The binder covers a largely hydrophobic surface of an HU family DNA-binding protein, where leucine, valine and phenylalanine side chains from helices and strands lie among charged and polar neighbours. It is a 65-residue minibinder that meets this surface mainly through its first two helices.

Target sequence: MRKSDLAAAIADKADLTKDKAGQVLNVILEEISQALSKKDNVTLVGFGTFEPRHRGARTGKNPQTGEPVKIKASNTVAFKPGKSLKESVN

Starting binder sequence: SNEEAILFLYRTFIEFFAFKAKENPQKAEIYRLAGEGMLTSFKELKGVSPRKVAAIEREFRAILQ

The two are predicted to dock like this:
Amino acid sequence: MRKSDLAAAIADKADLTKDKAGQVLNVILEEISQALSKKDNVTLVGFGTFEPRHRGARTGKNPQTGEPVKIKASNTVAFKPGKSLKESVN
Amino acid sequence: SNEEAILFLYRTFIEFFAFKAKENPQKAEIYRLAGEGMLTSFKELKGVSPRKVAAIEREFRAILQ
């Protein structure tokens, strides 16, 4: 099992128990999931934005045979880092 | 130090999304898509080691298996 120290860091910096910090993280992830399922953006100021994106169904080409193939509509989520986050890397 | 903080944040979120997708089959798709979006963003950041990106991607896929 991979351990993440994010809950521990929140607990320490926000003066919360580890249990409470874990509950906060679960709520955050659930709220993000719900918003994305409704096709809403989720912006975390100072961090970035999750953007749901939809590609409609279309006709493509089978790369193995070259024959036409129907491509199903698809959904993706893009994450756009905010200015502060990008500047922190440089 | 700033690069380390960014790597920590990306890794933490990507791993959290993978674990949430594994734990919650009903919402697995949206959690996985969010994690993949962060991975794509991570690969596009300037100044980030390709080796570190590859390691995080391997962990993401391993958790989802």

All structures here are computed, and each outcome reflects a prediction about the interface, not a measurement of affinity. Every variant is made from, and compared with, the incumbent, meaning the best design so far. Replacements are always in the binder, and target residues are identified as such.

## Variant 1

Q: How does F17M, in helix 1, compare with the starting design?

A: It scores below it. F17 rests against target L29 and F50, whereas the methionine variant cannot be placed reliably on the target. A flexible chain, although hydrophobic, probably fills this space less well than an aromatic ring.

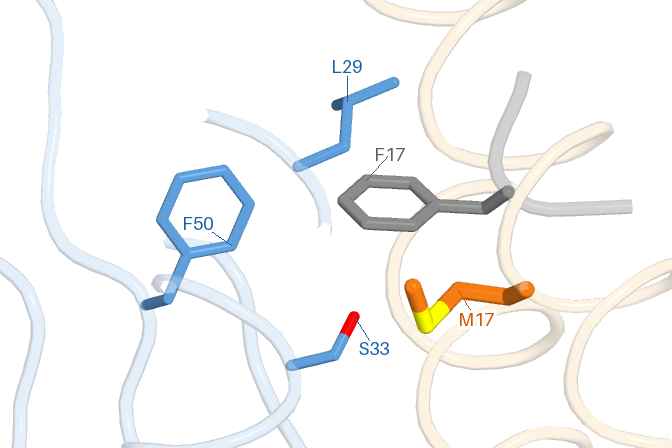
F17M beside target L29, S33 and F50, with the old side chain gray, the new one orange and target residues blue. Throughout, dashed lines are the polar contacts of just the one model drawn; only those that persist from model to model count as bonds in the text.

## Variant 2

Q: What follows from I6V/I30D, one replacement in each interface helix?

A: The pair is predicted to be deleterious. In the incumbent, I6 meets target L85, S88 and V89, and I30 meets target S33 and L36. The variant has no dependable binding arrangement. A charge beside target L36 could be costly, but this comparison cannot separate the two replacements.

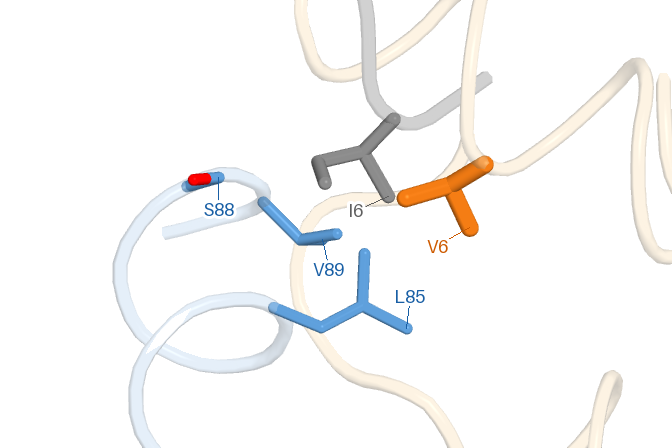
I6V with target L85, S88 and V89.

## Variant 3

Q: How does the binder fare with the polar replacements F16T/I30Q?

A: This variant scores below the incumbent, and its position on the target is uncertain. Beforehand, F16 lies against target L25 and L29, and I30 against target S33 and L36. Polar groups may suit these leucines poorly, though neither replacement can be blamed individually.

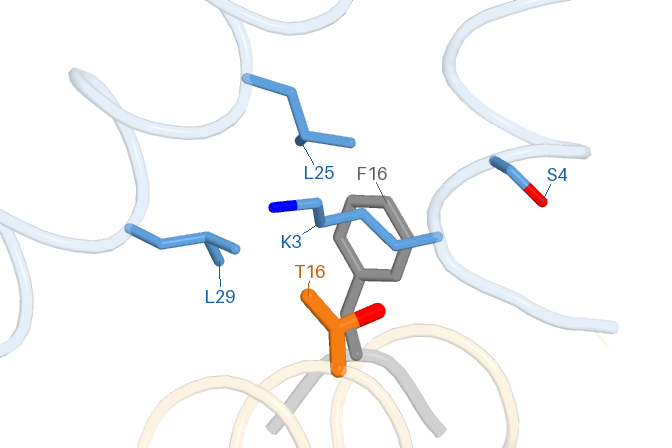
F16T with target K3, S4, L25 and L29.

## Variant 4

Q: What is the effect of F13I/K20M, both in helix 1?

A: The predicted effect is deleterious. F13 contacts target F47, while K20 touches target L29, hydrogen-bonds to target N26 and forms a salt bridge with target E30. No reliable complex emerges for the variant. Losing the ring, the lysine's polar interactions or both could be responsible.

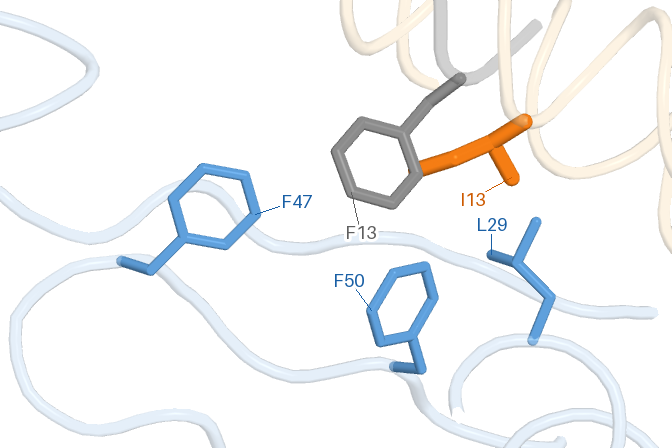
F13I with target L29, F47 and F50.

## Variant 5

Q: Where does L33K, in helix 2, rank?

A: It scores below the incumbent. L33 lies across the target strand at N75, T76 and V77, and with lysine the binder's placement becomes doubtful. A compact hydrocarbon side chain plausibly fits here better than a long one whose charge needs water.

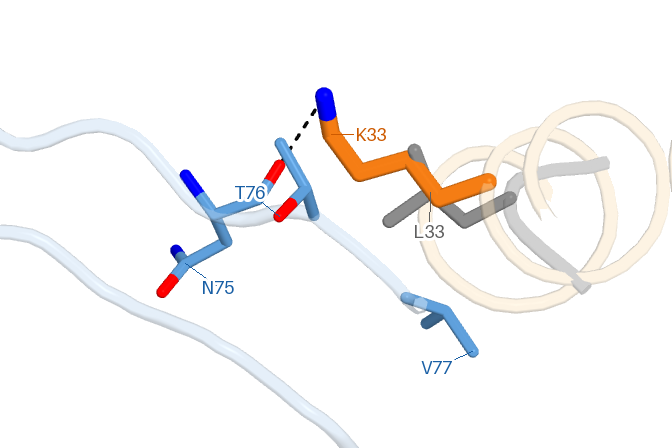
L33K with target N75, T76 and V77.

## Variant 6

Q: What happens when G37H adds a side chain to helix 2?

A: The replacement is predicted to be deleterious. G37 only grazes target V77, A78 and F79, and the histidine variant finds no convincing fit. Glycine may let the helix approach this strand more closely than a ring would allow.

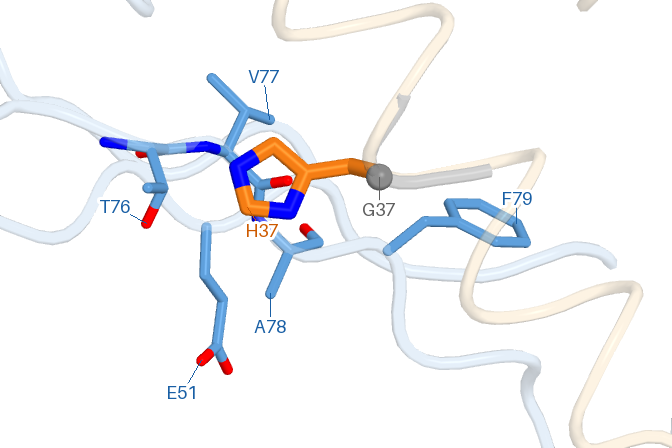
G37H, overlaid on the incumbent's pose, with target E51, T76, V77, A78 and F79.

## Variant 7

Q: What does N24H do in the loop between the first two helices?

A: It is predicted to be neutral, so the incumbent stays. N24 has no consistent partner on the target, and H24 merely brushes target E30. Elsewhere, binder R11 gains contact with target M1, without evident advantage.

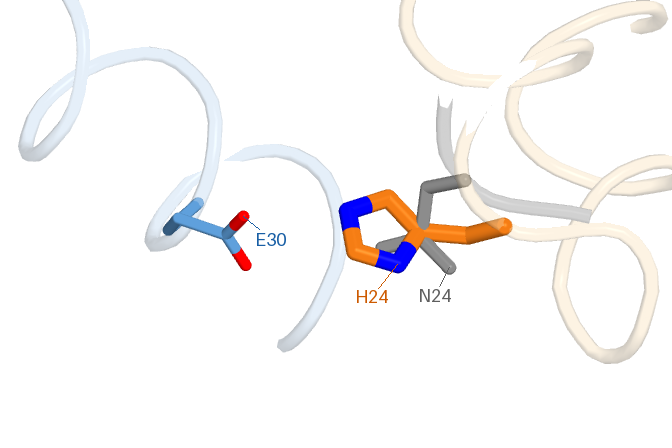
N24H with target E30.

## Variant 8

Q: How does G37M, with its flexible hydrophobic side chain, compare?

A: It scores below the incumbent. Glycine's glancing contact with target V77, A78 and F79 gives way to an uncertain binding arrangement. Since histidine and methionine differ chemically yet both lose ground, lack of room is the likely explanation.

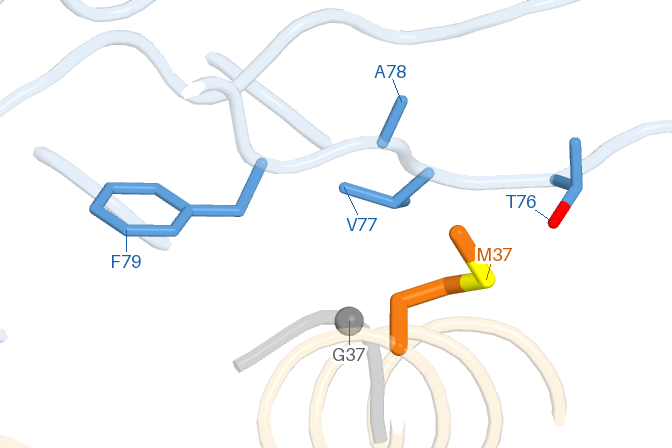
G37M with target T76, V77, A78 and F79.

## Variant 9

Q: What is predicted for F17P in helix 1?

A: Proline is predicted to be deleterious. The ring that meets target L29 and F50 is gone, and the binder cannot be positioned with confidence. Proline also lacks the backbone hydrogen needed for helical hydrogen bonding, so it may distort the helix.

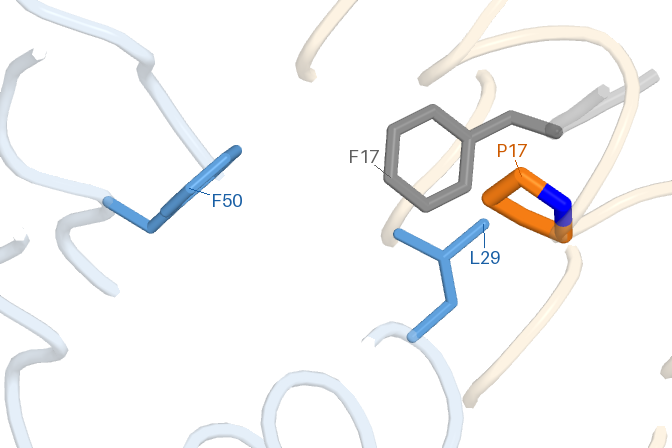
F17P with target L29 and F50.

## Variant 10

Q: How does K46Q, which removes a charge from the loop after helix 2, fare?

A: It scores about level with the incumbent and is not kept. Lysine and glutamine alike only skim target V89 and N90, which suggests that this charge contributes little. Binder N2 gains a hydrogen bond to the backbone of target S88.

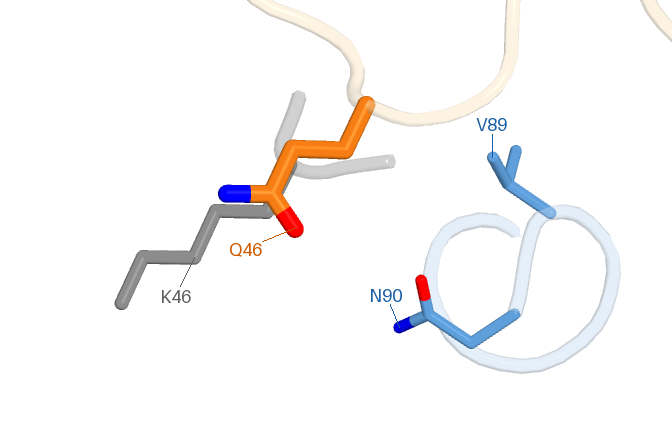
K46Q with target V89 and N90.

## Variant 11

Q: What is the effect of E15L in helix 1?

A: It scores far above the starting design and becomes the incumbent. E15 hardly reaches target R2, whereas L15 settles against target M1 and L6. Leucine probably helps by covering hydrophobic surface that a carboxylate suits poorly.

Other contacts shift too. Binder F13 gains target L44, binder F16 gains target G22, and binder N2 hydrogen-bonds to the backbone of target S88. Binder I6, T12 and L33 lose their contacts with target S88, L6 and N75, respectively.

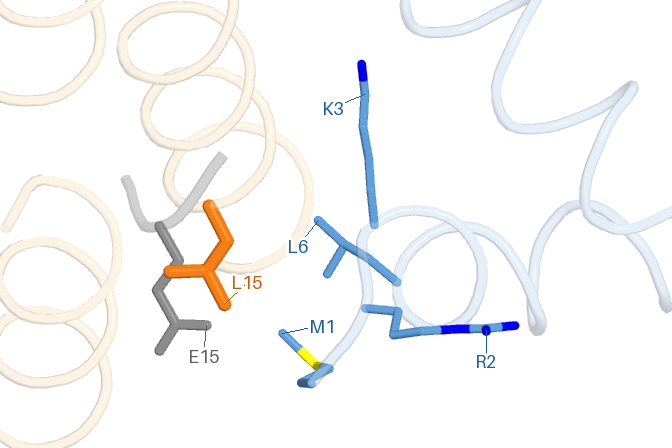
E15L with target M1, R2, K3 and L6.

## Variant 12

Q: With E15L in place, what does G47I do in the loop after helix 2?

A: It is predicted to be deleterious. G47 scarcely meets target V89, while I47 sits against it. Binder F8, T12 and L33 also gain target K13, I10 and N75, respectively, and binder F16 loses target G22. These contacts do not explain the result; perhaps the loop needs glycine's backbone freedom.

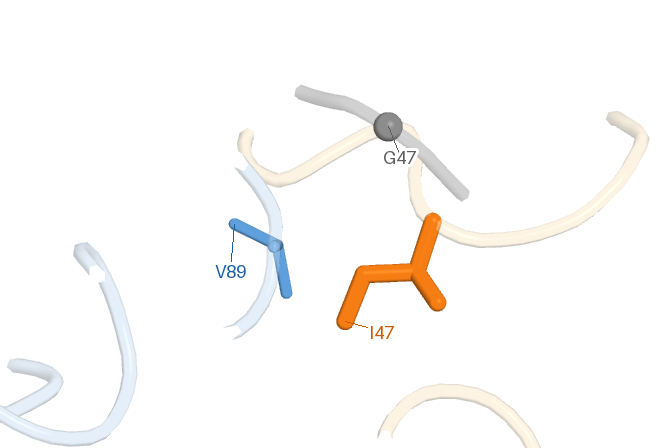
G47I with target V89.

## Variant 13

Q: Where does F19D, in helix 1, rank?

A: It scores below the incumbent. F19 spreads over target M1, R2, K3 and L6, and D19 trades that coverage for a salt bridge with target R2. Among other shifts, binder L15 loses target L6 and binder E23 no longer rests on target K3. The charge pair apparently cannot make up for the lost packing.

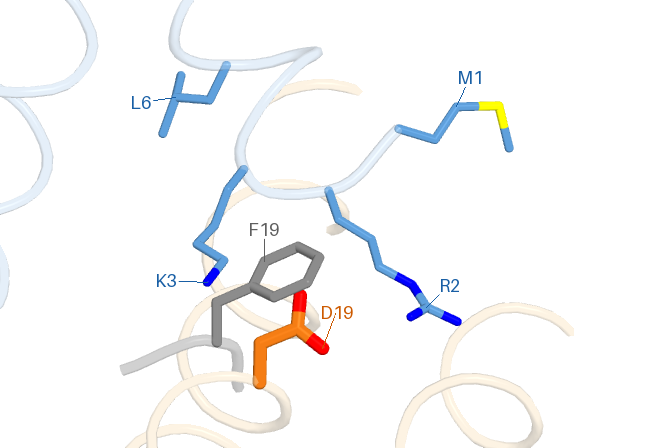
F19D with target M1, R2, K3 and L6.

## Variant 14

Q: What follows when F17V puts a branched hydrocarbon in helix 1?

A: The replacement is predicted to be strongly deleterious. F17 now contacts target L29, I32 and F50, and the valine variant yields no trustworthy complex. Together with methionine and proline, this suggests that the site needs the size and shape of the ring as well as its hydrophobicity.

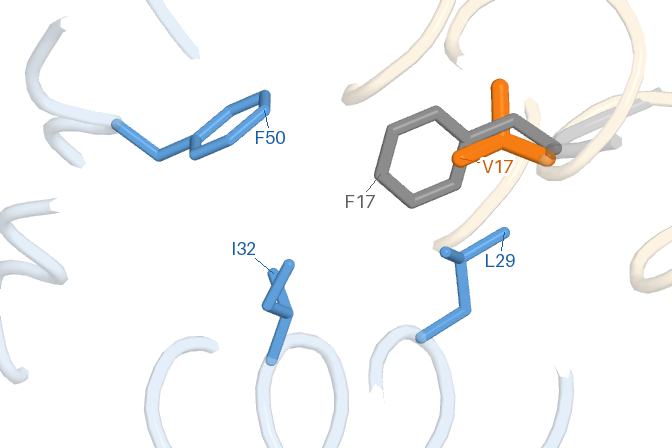
F17V, overlaid on the incumbent's pose, with target L29, I32 and F50.

## Variant 15

Q: How does I6V fare as the only change to the incumbent?

A: It is predicted to be beneficial and is carried forward with E15L. V6 keeps isoleucine's contacts with target L85 and V89, while binder L33 regains target N75 and binder F16 loses target G22. The contacts offer no clear cause. The result points toward I30D as the liability in variant 2, although that background lacks E15L.

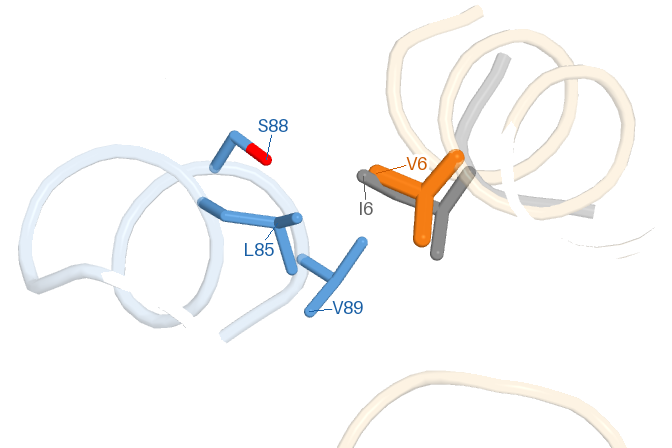
I6V with target L85, S88 and V89.

## Variant 16

Q: What is predicted for S41F in helix 2?

A: It scores far below the incumbent. S41 sits against target F79, and with phenylalanine the binder has no well-defined placement. Aromatic rings often pair favorably, but here the larger side chain probably crowds a closely fitting part of the interface.

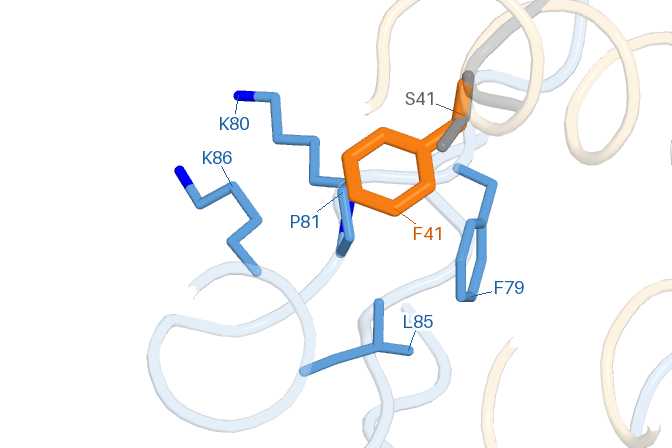
S41F, overlaid on the incumbent's pose, with target F79, K80, P81, L85 and K86.

## Variant 17

Q: How does F16G/N24E, in helix 1 and the following loop, compare?

A: It scores above the incumbent, and both replacements are kept. F16 contacts target K3, L6, L25 and L29, while G16 only grazes target L6 and L29. N24 has no steady partner, and E24 brings a negative charge near target E30, normally a repulsive arrangement.

Binder F13 shifts from target L29 to I32, and binder K20 gains packing against target E30, while binder T12 and L33 lose target L25 and N75, respectively. The contacts do not readily explain the gain. Removing the ring may let helix 1 settle differently, but neither replacement is tested alone.

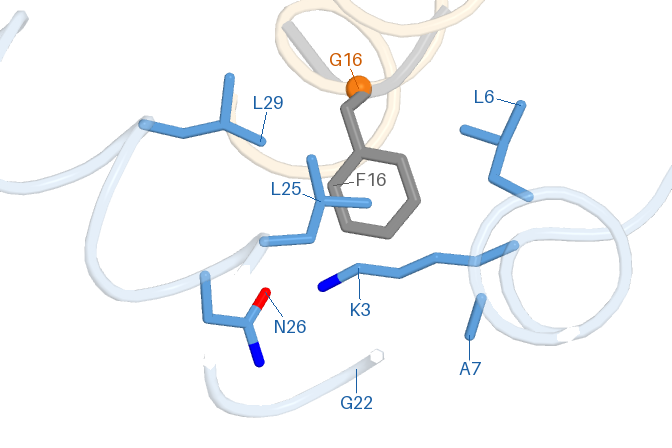
F16G with target K3, L6, A7, G22, L25, N26 and L29.

## Variant 18

Q: What does F19R, a positive charge in helix 1, do?

A: Arginine is predicted to be deleterious. Where F19 covers target M1, R2, K3 and L6, R19 rests only on target R2 and places its charge near the similarly charged target K3. Among other shifts, binder L15 loses target L6, though binder F8 and T12 pick it up. With both charges scoring below phenylalanine, broad nonpolar coverage seems to be what matters.

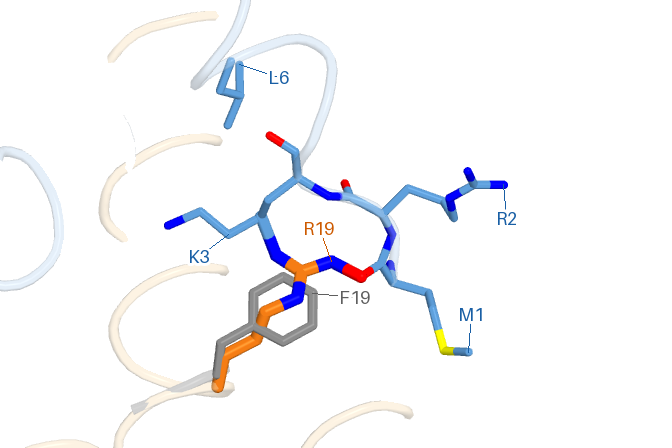
F19R with target M1, R2, K3 and L6.

## What this target wants from a binder

The best design overall is variant 17, which carries I6V/E15L/F16G/N24E and scores far above the start, with a confidently predicted interface.

Final binder sequence: SNEEAVLFLYRTFILGFAFKAKEEPQKAEIYRLAGEGMLTSFKELKGVSPRKVAAIEREFRAILQ

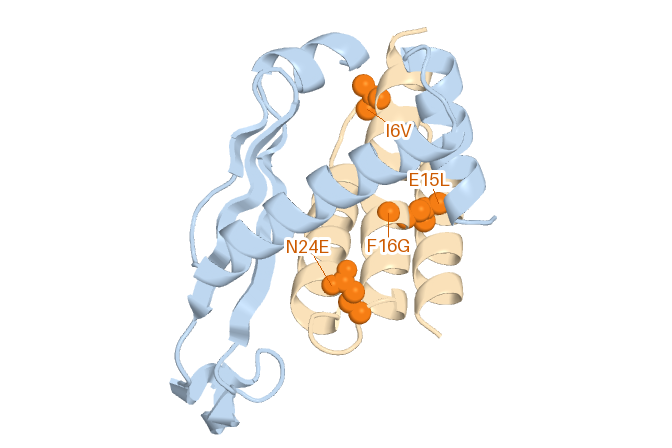
The whole final complex, with the target pale blue, the binder pale orange and the side chains that differ from the start as orange spheres.

The predictions favor a hydrophobic face on helix 1. Its best-supported features are leucine at binder position 15 against target M1 and L6, phenylalanine at 19 over the target's N-terminal residues, and phenylalanine at 17 against target L29, I32 and F50. Valine is preferred to isoleucine at 6, beside target L85 and V89. Binder F13, among target I28, I32, L44 and F47, and binder K20, salt-bridged to target E30, are supported only as a pair. The same holds for binder G16 and E24.

Along helix 2, the predictions favor leucine at 33 and probably a hydrophobic residue at 30, with small residues at 37 and 41, where the helix passes the target's strand. Glycine is preferred to isoleucine at binder loop position 47. Binder L9, Y10, Y31, M38 and L45 also cover hydrophobic target surface in the model, but no variant tests them.

The changes to avoid, by these predictions, are giving up the ring at 17, placing either charge at 19 or lysine at 33, and adding bulk at 37, 41 or 47. Additional contacts alone do not ensure a better predicted interface: a hydrophobic side chain appears to help where the target offers both a nonpolar patch and room to reach it.